# A nanobody on the loops of a blue copper protein

The site on this blue (type 1) copper domain-containing protein is built largely of loops, where acidic side chains lie among prolines and small nonpolar residues. A binder must cover the nonpolar patches without stripping water from charges it cannot compensate.

Target sequence: MKKTAFALALVAASALSSQALASGSHAGGHDKVSVGEPGDKNKSTQTIRVTMKETDDGKMIFTPAIIKVRQGQTVHFAIKNAGELAHEFVLDDKATIQEHKVTMEKFPDMEHDDPNAIRLEPGKFGDIYWTFTNDGTFEFACLVPGHYDAGMHGPLDVVKK

Starting nanobody: QVQLVESGGGLVQPGGSLRLSCAASGFTFDDYVMNWYRQVPGQGLEWVTSITHKKFTFYADSVKGRFTVSRDNPKSTVSLQMNSLKPEDTGVYYCMAIDKTSISIYHWGQGTQVTVSS

Modelled complex:
Amino acid sequence: MKKTAFALALVAASALSSQALASGSHAGGHDKVSVGEPGDKNKSTQTIRVTMKETDDGKMIFTPAIIKVRQGQTVHFAIKNAGELAHEFVLDDKATIQEHKVTMEKFPDMEHDDPNAIRLEPGKFGDIYWTFTNDGTFEFACLVPGHYDAGMHGPLDVVKK
Amino acid sequence: QVQLVESGGGLVQPGGSLRLSCAASGFTFDDYVMNWYRQVPGQGLEWVTSITHKKFTFYADSVKGRFTVSRDNPKSTVSLQMNSLKPEDTGVYYCMAIDKTSISIYHWGQGTQVTVSS
Repeated sequence: MKKTAFALALVAASALSSQALASGSHAGGHDKVSVGEPGDKNKSTQTIRVTMKETDDGKMIFTPAIIKVRQGQTVHFAIKNAGELAHEFVLDDKATIQEHKVTMEKFPDMEHDDPNAIRLEPGKFGDIYWTFTNDGTFEFACLVPGHYDAGMHGPLDVVKK
Repeated sequence: QVQLVESGGGLVQPGGSLRLSCAASGFTFDDYVMNWYRQVPGQGLEWVTSITHKKFTFYADSVKGRFTVSRDNPKSTVSLQMNSLKPEDTGVYYCMAIDKTSISIYHWGQGTQVTVSS
């Protein structure tokens, strides 16, 4: 009984993870470093405080709703879950976020040891140090099942240096 | 033993209505966010709606205004009222429960078939 029907949906989506979130390996030529690379905390030039919460009118939100950073910059994201639900803060390009979202819907207990993501239980804090090597429009999101589709994501703009 | 048992599926004509129910047992229902997902033929698993432990509701754009999720915490049930059904709503509907604070604690039901066909 267990999870048989869900596991079924599965195998095809599982193949997806071999192209994974961590890398640009692969037949499709995906470059998973497009959002940048882990940052040295001693070289951070900006701290962005990110709050994750639910509002009284039933929205799940980040503050700030839009993040803008500069190419070449190392940023400290100081992240707080001020809500009553578990949430994530994930930085990536939109295509990779969509792939991860699908995987999370099937396997919500999947944990990633990725430096561009953090999962926080209510009341917890965390930190991401990230160096943005490529300019462009990326995304930050919560990929707890249902949260992205309910609107919990925002643009991450990396401006040319 | 944790169980989620969906019911209420069936065959209905376009424009019709169905009400799905999911009966839960074996866990503290009030501590869970309850979700409905559907597996559409030839497509992946699709999120439909969620209802939190505080009864806040969220809906996929494709079902907003037509579907209504509700929960009866004393009876440990979640329901999905589906109105104005379309052929695109055809699929297997799954009830899914996630602990509100630890998403590694989750449960899936067995699914119930909904077929919308003229």

Residues are numbered sequentially along each chain, not by an antibody scheme. All structures and outcomes are computed, and none has been tested by experiment. Each round changes the binder and compares it with the baseline, the best design so far, which stays in place unless a variant surpasses it.

## CDR2 and the target's Pro108–Asp109 loop

In the presence of p.Thr52Asn + p.Tyr106Val, predicted binding is greatly diminished. In the baseline, Thr52 of CDR2 grazes target Leu85, while Tyr106 of CDR3 lies against target Pro108 and Asp109 and hydrogen-bonds to the latter. Losing the ring is a plausible cause, but the variant has no reliable pose, and the changes cannot be separated.

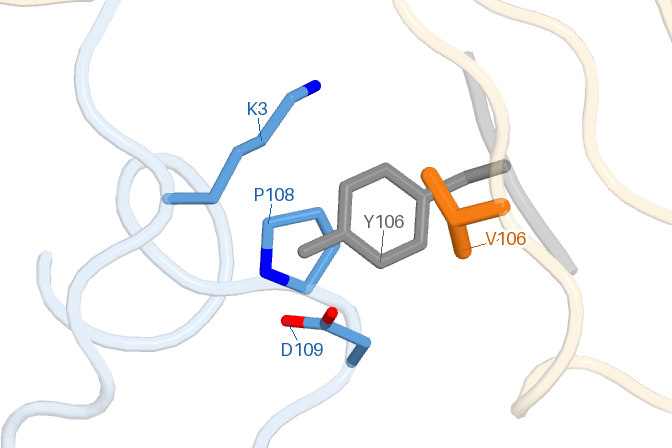
The p.Tyr106Val change near target Pro108 and Asp109, with the old side chain gray, the new one orange and target residues blue. Here and below, any dashes link polar atoms that lie close in one sampled model; the text goes by what most predictions agree on, which may be fewer bonds.

If p.Lys54His + p.Phe58Lys is introduced, binding is predicted to weaken sharply. In CDR2, Lys54 forms a salt bridge with target Glu84, and Phe58 covers target Gly58, Lys59, Met60 and Ala150. The variant cannot be placed with confidence. Histidine is mostly neutral and lysine is a poor substitute for a flat ring, so either could be responsible.

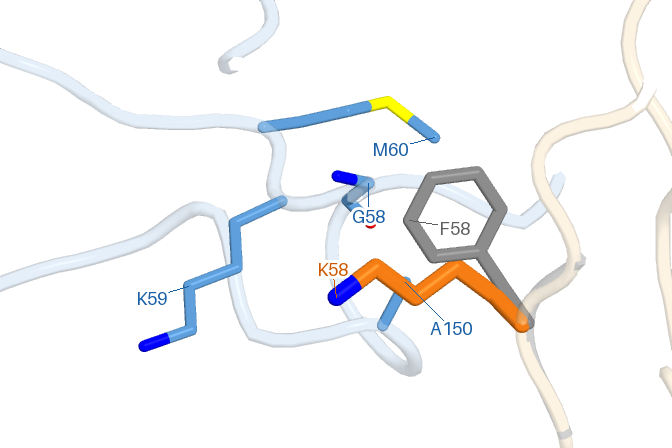
The p.Phe58Lys change, laid onto the earlier pose, with target Gly58, Lys59, Met60 and Ala150.

The p.Thr101Ile + p.Tyr106Trp variant seems, in the model, to bind less strongly than the baseline. Ile101 in CDR3 adds target Glu121 to threonine's contact with Pro122. Trp106 keeps target Pro108 but loses Asp109, suggesting that the larger ring fits poorly. Elsewhere, binder Val33 gains target Leu85, and binder Lys64 approaches the like-charged target Lys59.

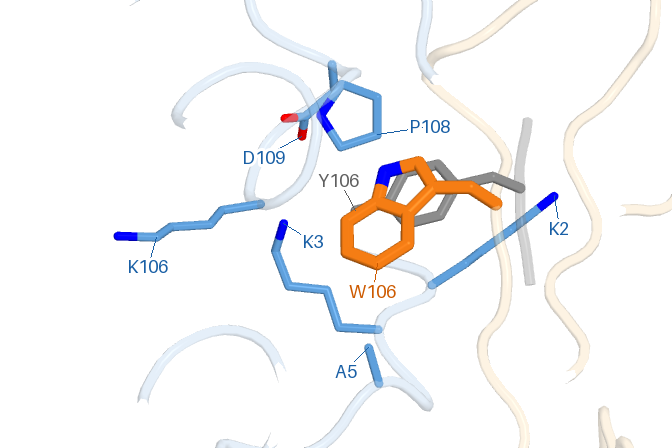
The p.Tyr106Trp change with target Lys106, Pro108 and Asp109.

Alone, p.Tyr106Ser appears highly detrimental to predicted binding. Serine only brushes target Pro108 and no longer reaches Asp109. A hydroxyl on a short side chain evidently cannot replace a ring resting against proline.

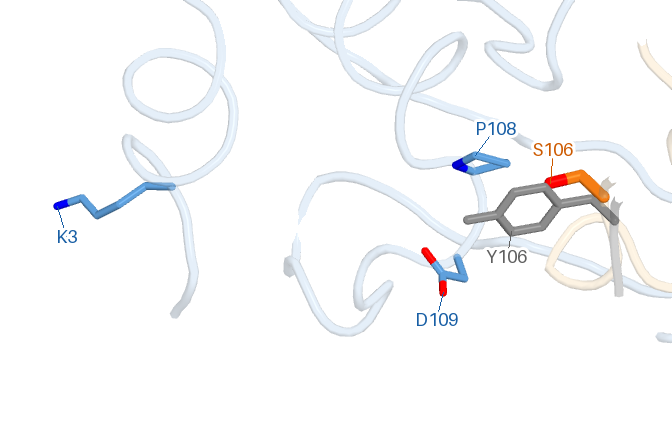
The p.Tyr106Ser change with target Pro108 and Asp109.

## Around target Asp56 and Arg119

Given p.Phe56Lys + p.Ile103Val, the variant is expected to surpass the baseline. In CDR2, Lys56 trades phenylalanine's contact with target Gly58 for a salt bridge to target Asp56. In CDR3, Val103 retains isoleucine's contacts with target Arg119 and Val144. The new charge pair is the likelier explanation, although neither change is tested alone. Both enter the baseline.

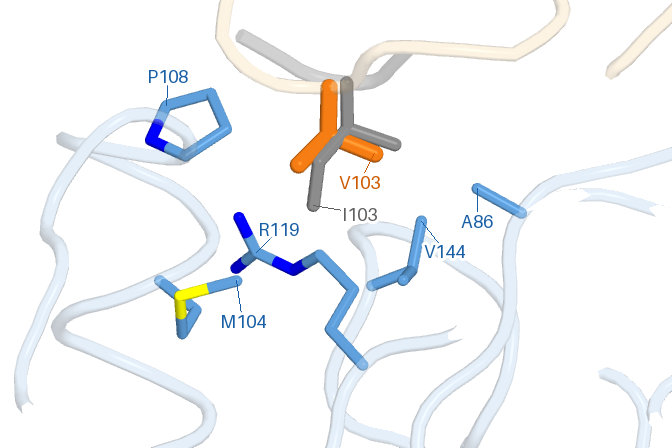
The p.Ile103Val change with target Ala86, Arg119 and Val144.

After p.Thr101Ser + p.Val103Leu, the binder is predicted to bind more loosely. Ser101 lacks threonine's methyl group and merely skims target Ala86, Glu121 and Pro122. Leu103 adds target Ala86 to Arg119 and Val144. The weakened proline contact may outweigh that addition, or leucine's shape may fit less well.

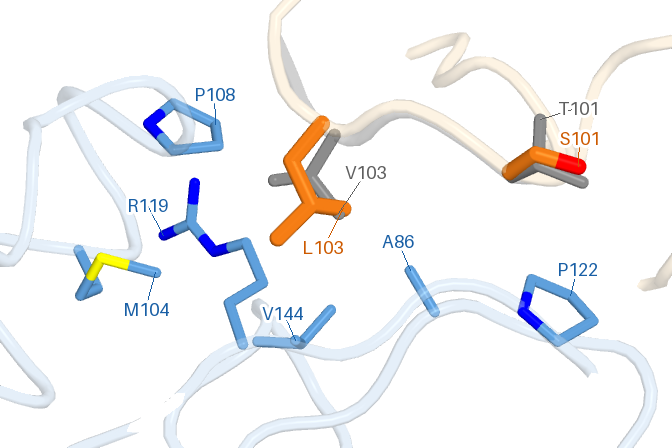
The p.Thr101Ser + p.Val103Leu changes with target Ala86, Arg119, Pro122 and Val144.

## The flanks of CDR3 and the Phe58 patch

With p.Met96Ile + p.Ser104His present, modelled binding appears much diminished. Met96 lightly touches target Pro108, whereas Ile96 has no stable partner. His104 meets target Asp109 as serine does, but binder Tyr106 loses Asp109 and gains target Pro145. Either change may be disturbing the seat of that ring.

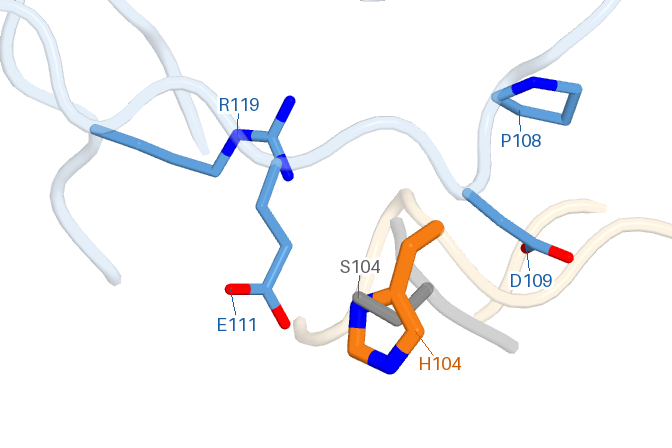
The p.Ser104His change with target Pro108, Asp109 and Arg119.

If p.Tyr106Glu is introduced, binding is expected to weaken greatly. Glutamate keeps contact with target Pro108 but not with Asp109. The change removes the ring and brings a negative charge near an acidic loop, and both effects probably count against it.

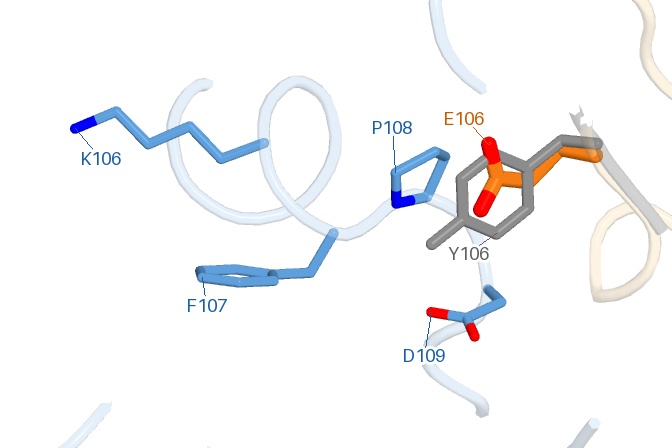
The p.Tyr106Glu change with target Phe107, Pro108 and Asp109.

It seems from the prediction that p.Phe58Arg + p.Ser104Thr binds far less strongly than the baseline. There, Phe58 spans target Glu54, Gly58, Lys59 and Met60, and Ser104 touches target Asp109. The variant yields no trustworthy pose. As with lysine earlier, a cation at binder position 58 may be unwelcome beside target Lys59, although the added methyl at 104 could also interfere.

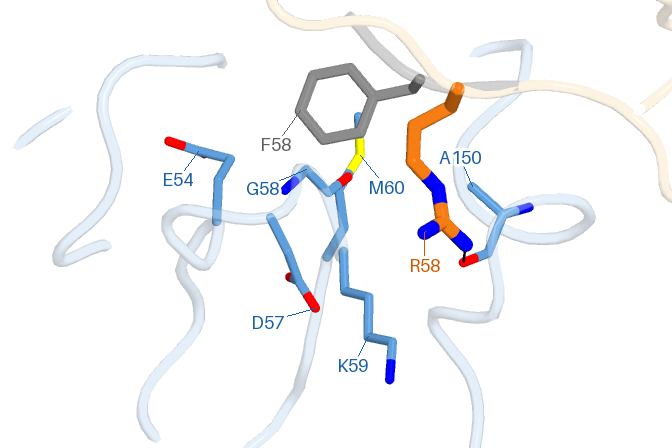
The p.Phe58Arg change with target Glu54, Gly58, Lys59 and Met60.

By itself, p.Ile105Arg appears beneficial to predicted binding. Neither side chain at this CDR3 position makes a lasting contact with the target, though the pose shifts. The contacts do not explain the gain; attraction to the acidic surface from a distance is one possibility. Arg105 joins the baseline.

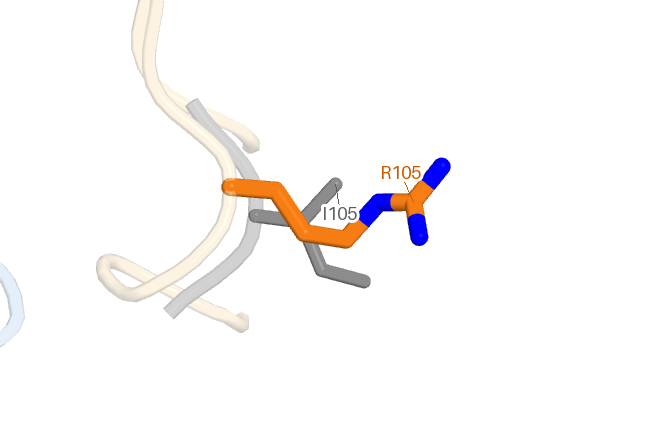
The p.Ile105Arg change, with no target residue close enough to be drawn.

Given p.Tyr106Phe, the variant is expected roughly to equal the baseline. Both rings rest on target Pro108 and Asp109, and tyrosine's initial hydrogen bond is already absent from this baseline. The six-membered ring therefore seems to matter more than its hydroxyl. Tyrosine is retained.

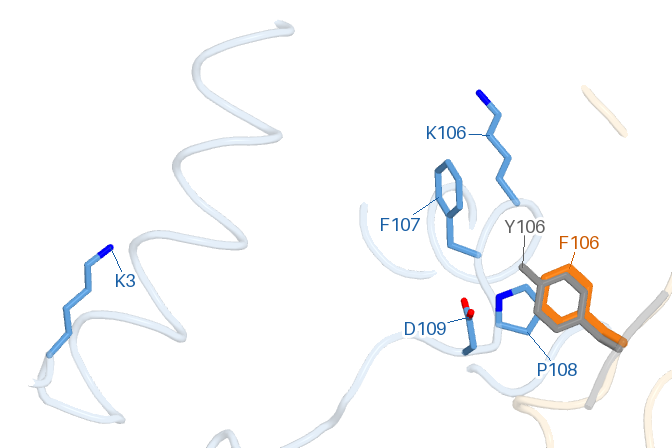
The p.Tyr106Phe change with target Phe107, Pro108 and Asp109.

## The target's Glu84–Ala86 loop and its neighbours

After p.Ile98Thr + p.Lys100Arg, the modelled binder likely binds much more loosely. In CDR3, Arg100 preserves lysine's backbone-to-backbone hydrogen bond with target Ala86 and adds one to the backbone of target Glu84. However, the smaller, polar Thr98 loses isoleucine's hold on target Pro145. The pose shifts, and binder Tyr106 picks up that proline. The lost nonpolar contact at 98 is the likelier cause.

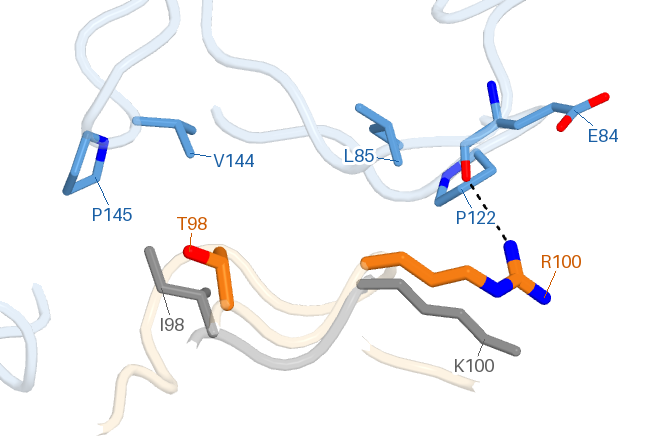
The p.Ile98Thr + p.Lys100Arg changes with target Glu84, Leu85, Val144 and Pro145.

In the presence of p.Thr52Lys + p.Lys54Arg, predicted binding falls steeply. In the baseline, Thr52 sits against target Leu85 and Lys54 pairs with target Glu84. No dependable pose emerges for the variant. Arginine conserves the charge, so suspicion falls more on placing a long, charged lysine against leucine.

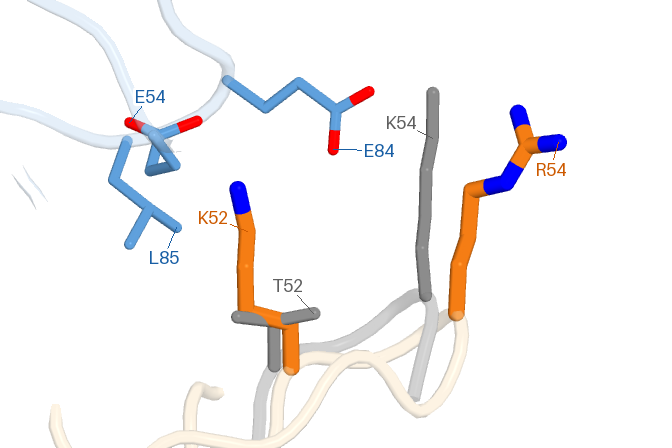
The p.Thr52Lys + p.Lys54Arg changes, laid onto the earlier pose, with target Glu54, Glu84 and Leu85.

If p.Asp99His + p.Lys100Arg is introduced, binding is predicted to improve. Arg100 again adds a hydrogen bond to the backbone of target Glu84 while keeping the Ala86 bond, this time with binder Ile98 intact. Neither residue at CDR3 position 99 holds a steady contact, but removing a negative charge may suit this acidic site. Both changes are carried forward, their separate contributions unknown.

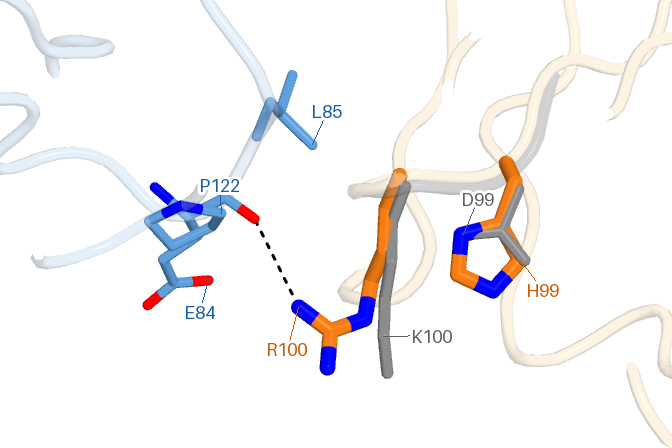
The p.Asp99His + p.Lys100Arg changes with target Glu84, Leu85 and Pro122.

The p.His53Met + p.Arg100Val variant seems, by computation, to bind less strongly than the baseline. Met53 in CDR2 gives up histidine's faint contacts with target Glu84 and Leu85. Val100 keeps the backbone bond to target Ala86 but loses the bond to Glu84. It also touches target Leu85, which binder Val33 releases, so the new packing may be only an exchange.

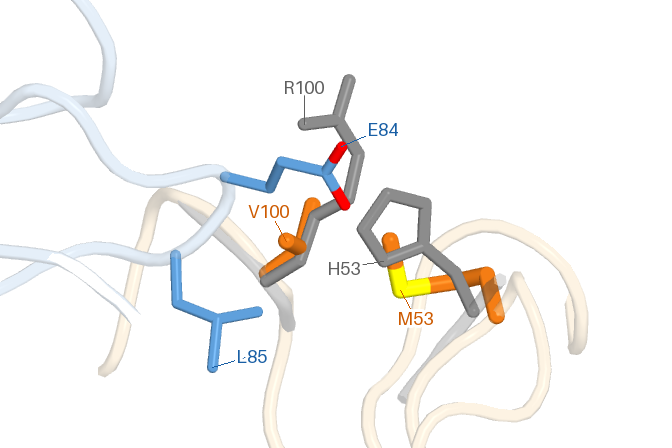
The p.His53Met + p.Arg100Val changes with target Glu84 and Leu85, the old binder laid onto the new pose.

Together, p.Lys54Asn + p.Thr101Ile appear inconsequential for predicted binding. Asn54 replaces the salt bridge to target Glu84 with a hydrogen bond, and binder His53 gains a bond to the same glutamate. Ile101 again reaches target Glu121 as well as Pro122. Neutral donors may suffice at Glu84, or the extra packing may offset a loss. Neither change is kept.

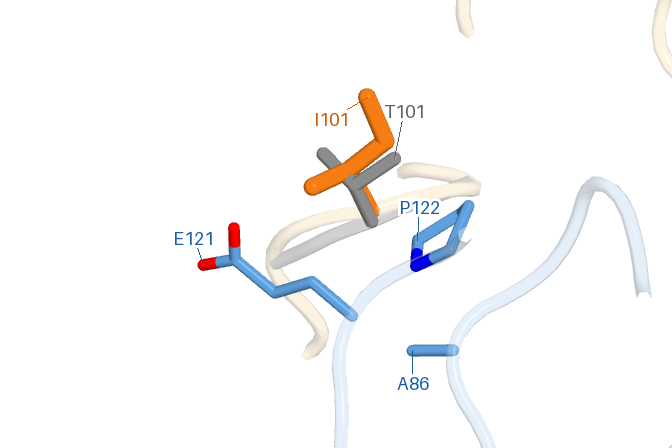
The p.Thr101Ile change with target Ala86, Glu121 and Pro122.

Given p.Arg100His + p.Val103Tyr, the variant is expected to fall short of the baseline. His100 preserves arginine's hydrogen bonds. Tyr103 keeps target Arg119 and Val144, adds Ala86 and hydrogen-bonds to Arg119, yet binder Val33 loses target Leu85. The contacts explain this only partly: the bulkier ring may unseat its neighbours, or arginine's charge may be missed.

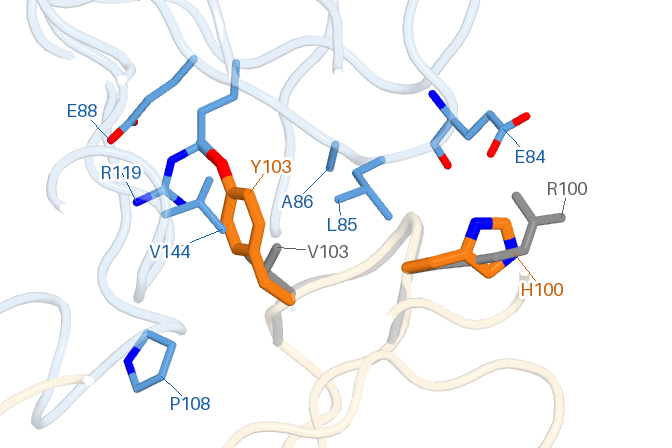
The p.Arg100His + p.Val103Tyr changes with target Glu84, Leu85, Ala86, Arg119 and Val144, the old binder laid onto the new pose.

After p.Val33Ile + p.Ile98Met, the binder is predicted to bind far more loosely. Ile33 in CDR1 touches target Leu85 as valine does. Ile98 bridges target Pro108 and Pro145, whereas Met98 reaches only Pro145, and binder Phe58 loses target Ala150. Both changes are nonpolar, which suggests that shape matters at one or both positions.

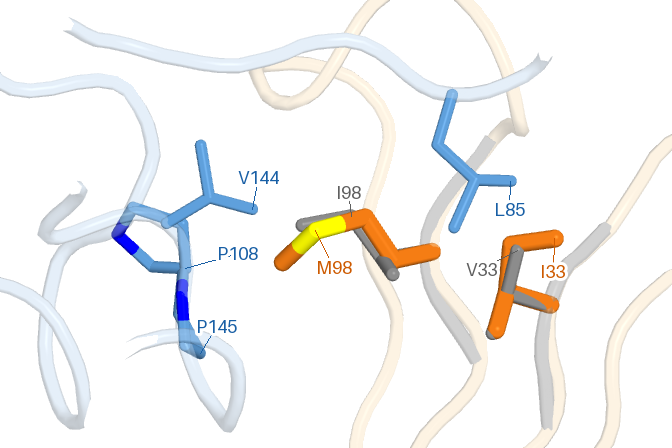
The p.Val33Ile + p.Ile98Met changes with target Leu85, Pro108 and Pro145, the old binder laid onto the new pose.

## The interface as a whole

The best design carries p.Phe56Lys + p.Asp99His + p.Lys100Arg + p.Ile103Val + p.Ile105Arg. It is predicted to bind far better than the starting nanobody, with a confidently modelled interface.

Final nanobody: QVQLVESGGGLVQPGGSLRLSCAASGFTFDDYVMNWYRQVPGQGLEWVTSITHKKKTFYADSVKGRFTVSRDNPKSTVSLQMNSLKPEDTGVYYCMAIHRTSVSRYHWGQGTQVTVSS

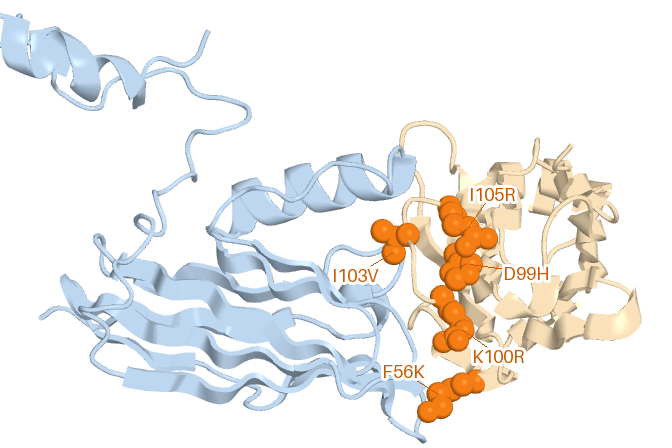
The final complex, with the target pale blue, the binder pale orange and side chains that differ from the start as orange spheres.

The predictions favor close-fitting nonpolar side chains on the target's prolines. The clearest case is tyrosine or phenylalanine at binder position 106, against target Pro108 and Asp109. With less certainty, since they were changed only in pairs, they favor binder Ile98 between target Pro108 and Pro145, and Phe58 over target Gly58 to Met60. Compact binder residues complete the fit: Val33 and Thr52 on target Leu85, Thr101 on Pro122, and Val103 on Arg119 and Val144. Framework Tyr37 and Trp47, never varied, cover target Glu105 and Gly146, Asp149 and Ala150.

For the acidic residues, the predictions favor binder Lys56 opposite target Asp56, a hydrogen-bond donor at 54 for target Glu84, and Arg100 along the backbone of that same loop. The best design also gains net positive charge at 99 and 105 without direct contact.

They disfavor small or acidic residues at binder position 106 and, more tentatively, tryptophan there, cations at 52 or 58, threonine or methionine at 98, and extra bulk at 103. Added contacts are no guarantee of better predicted binding when existing ones are lost in exchange.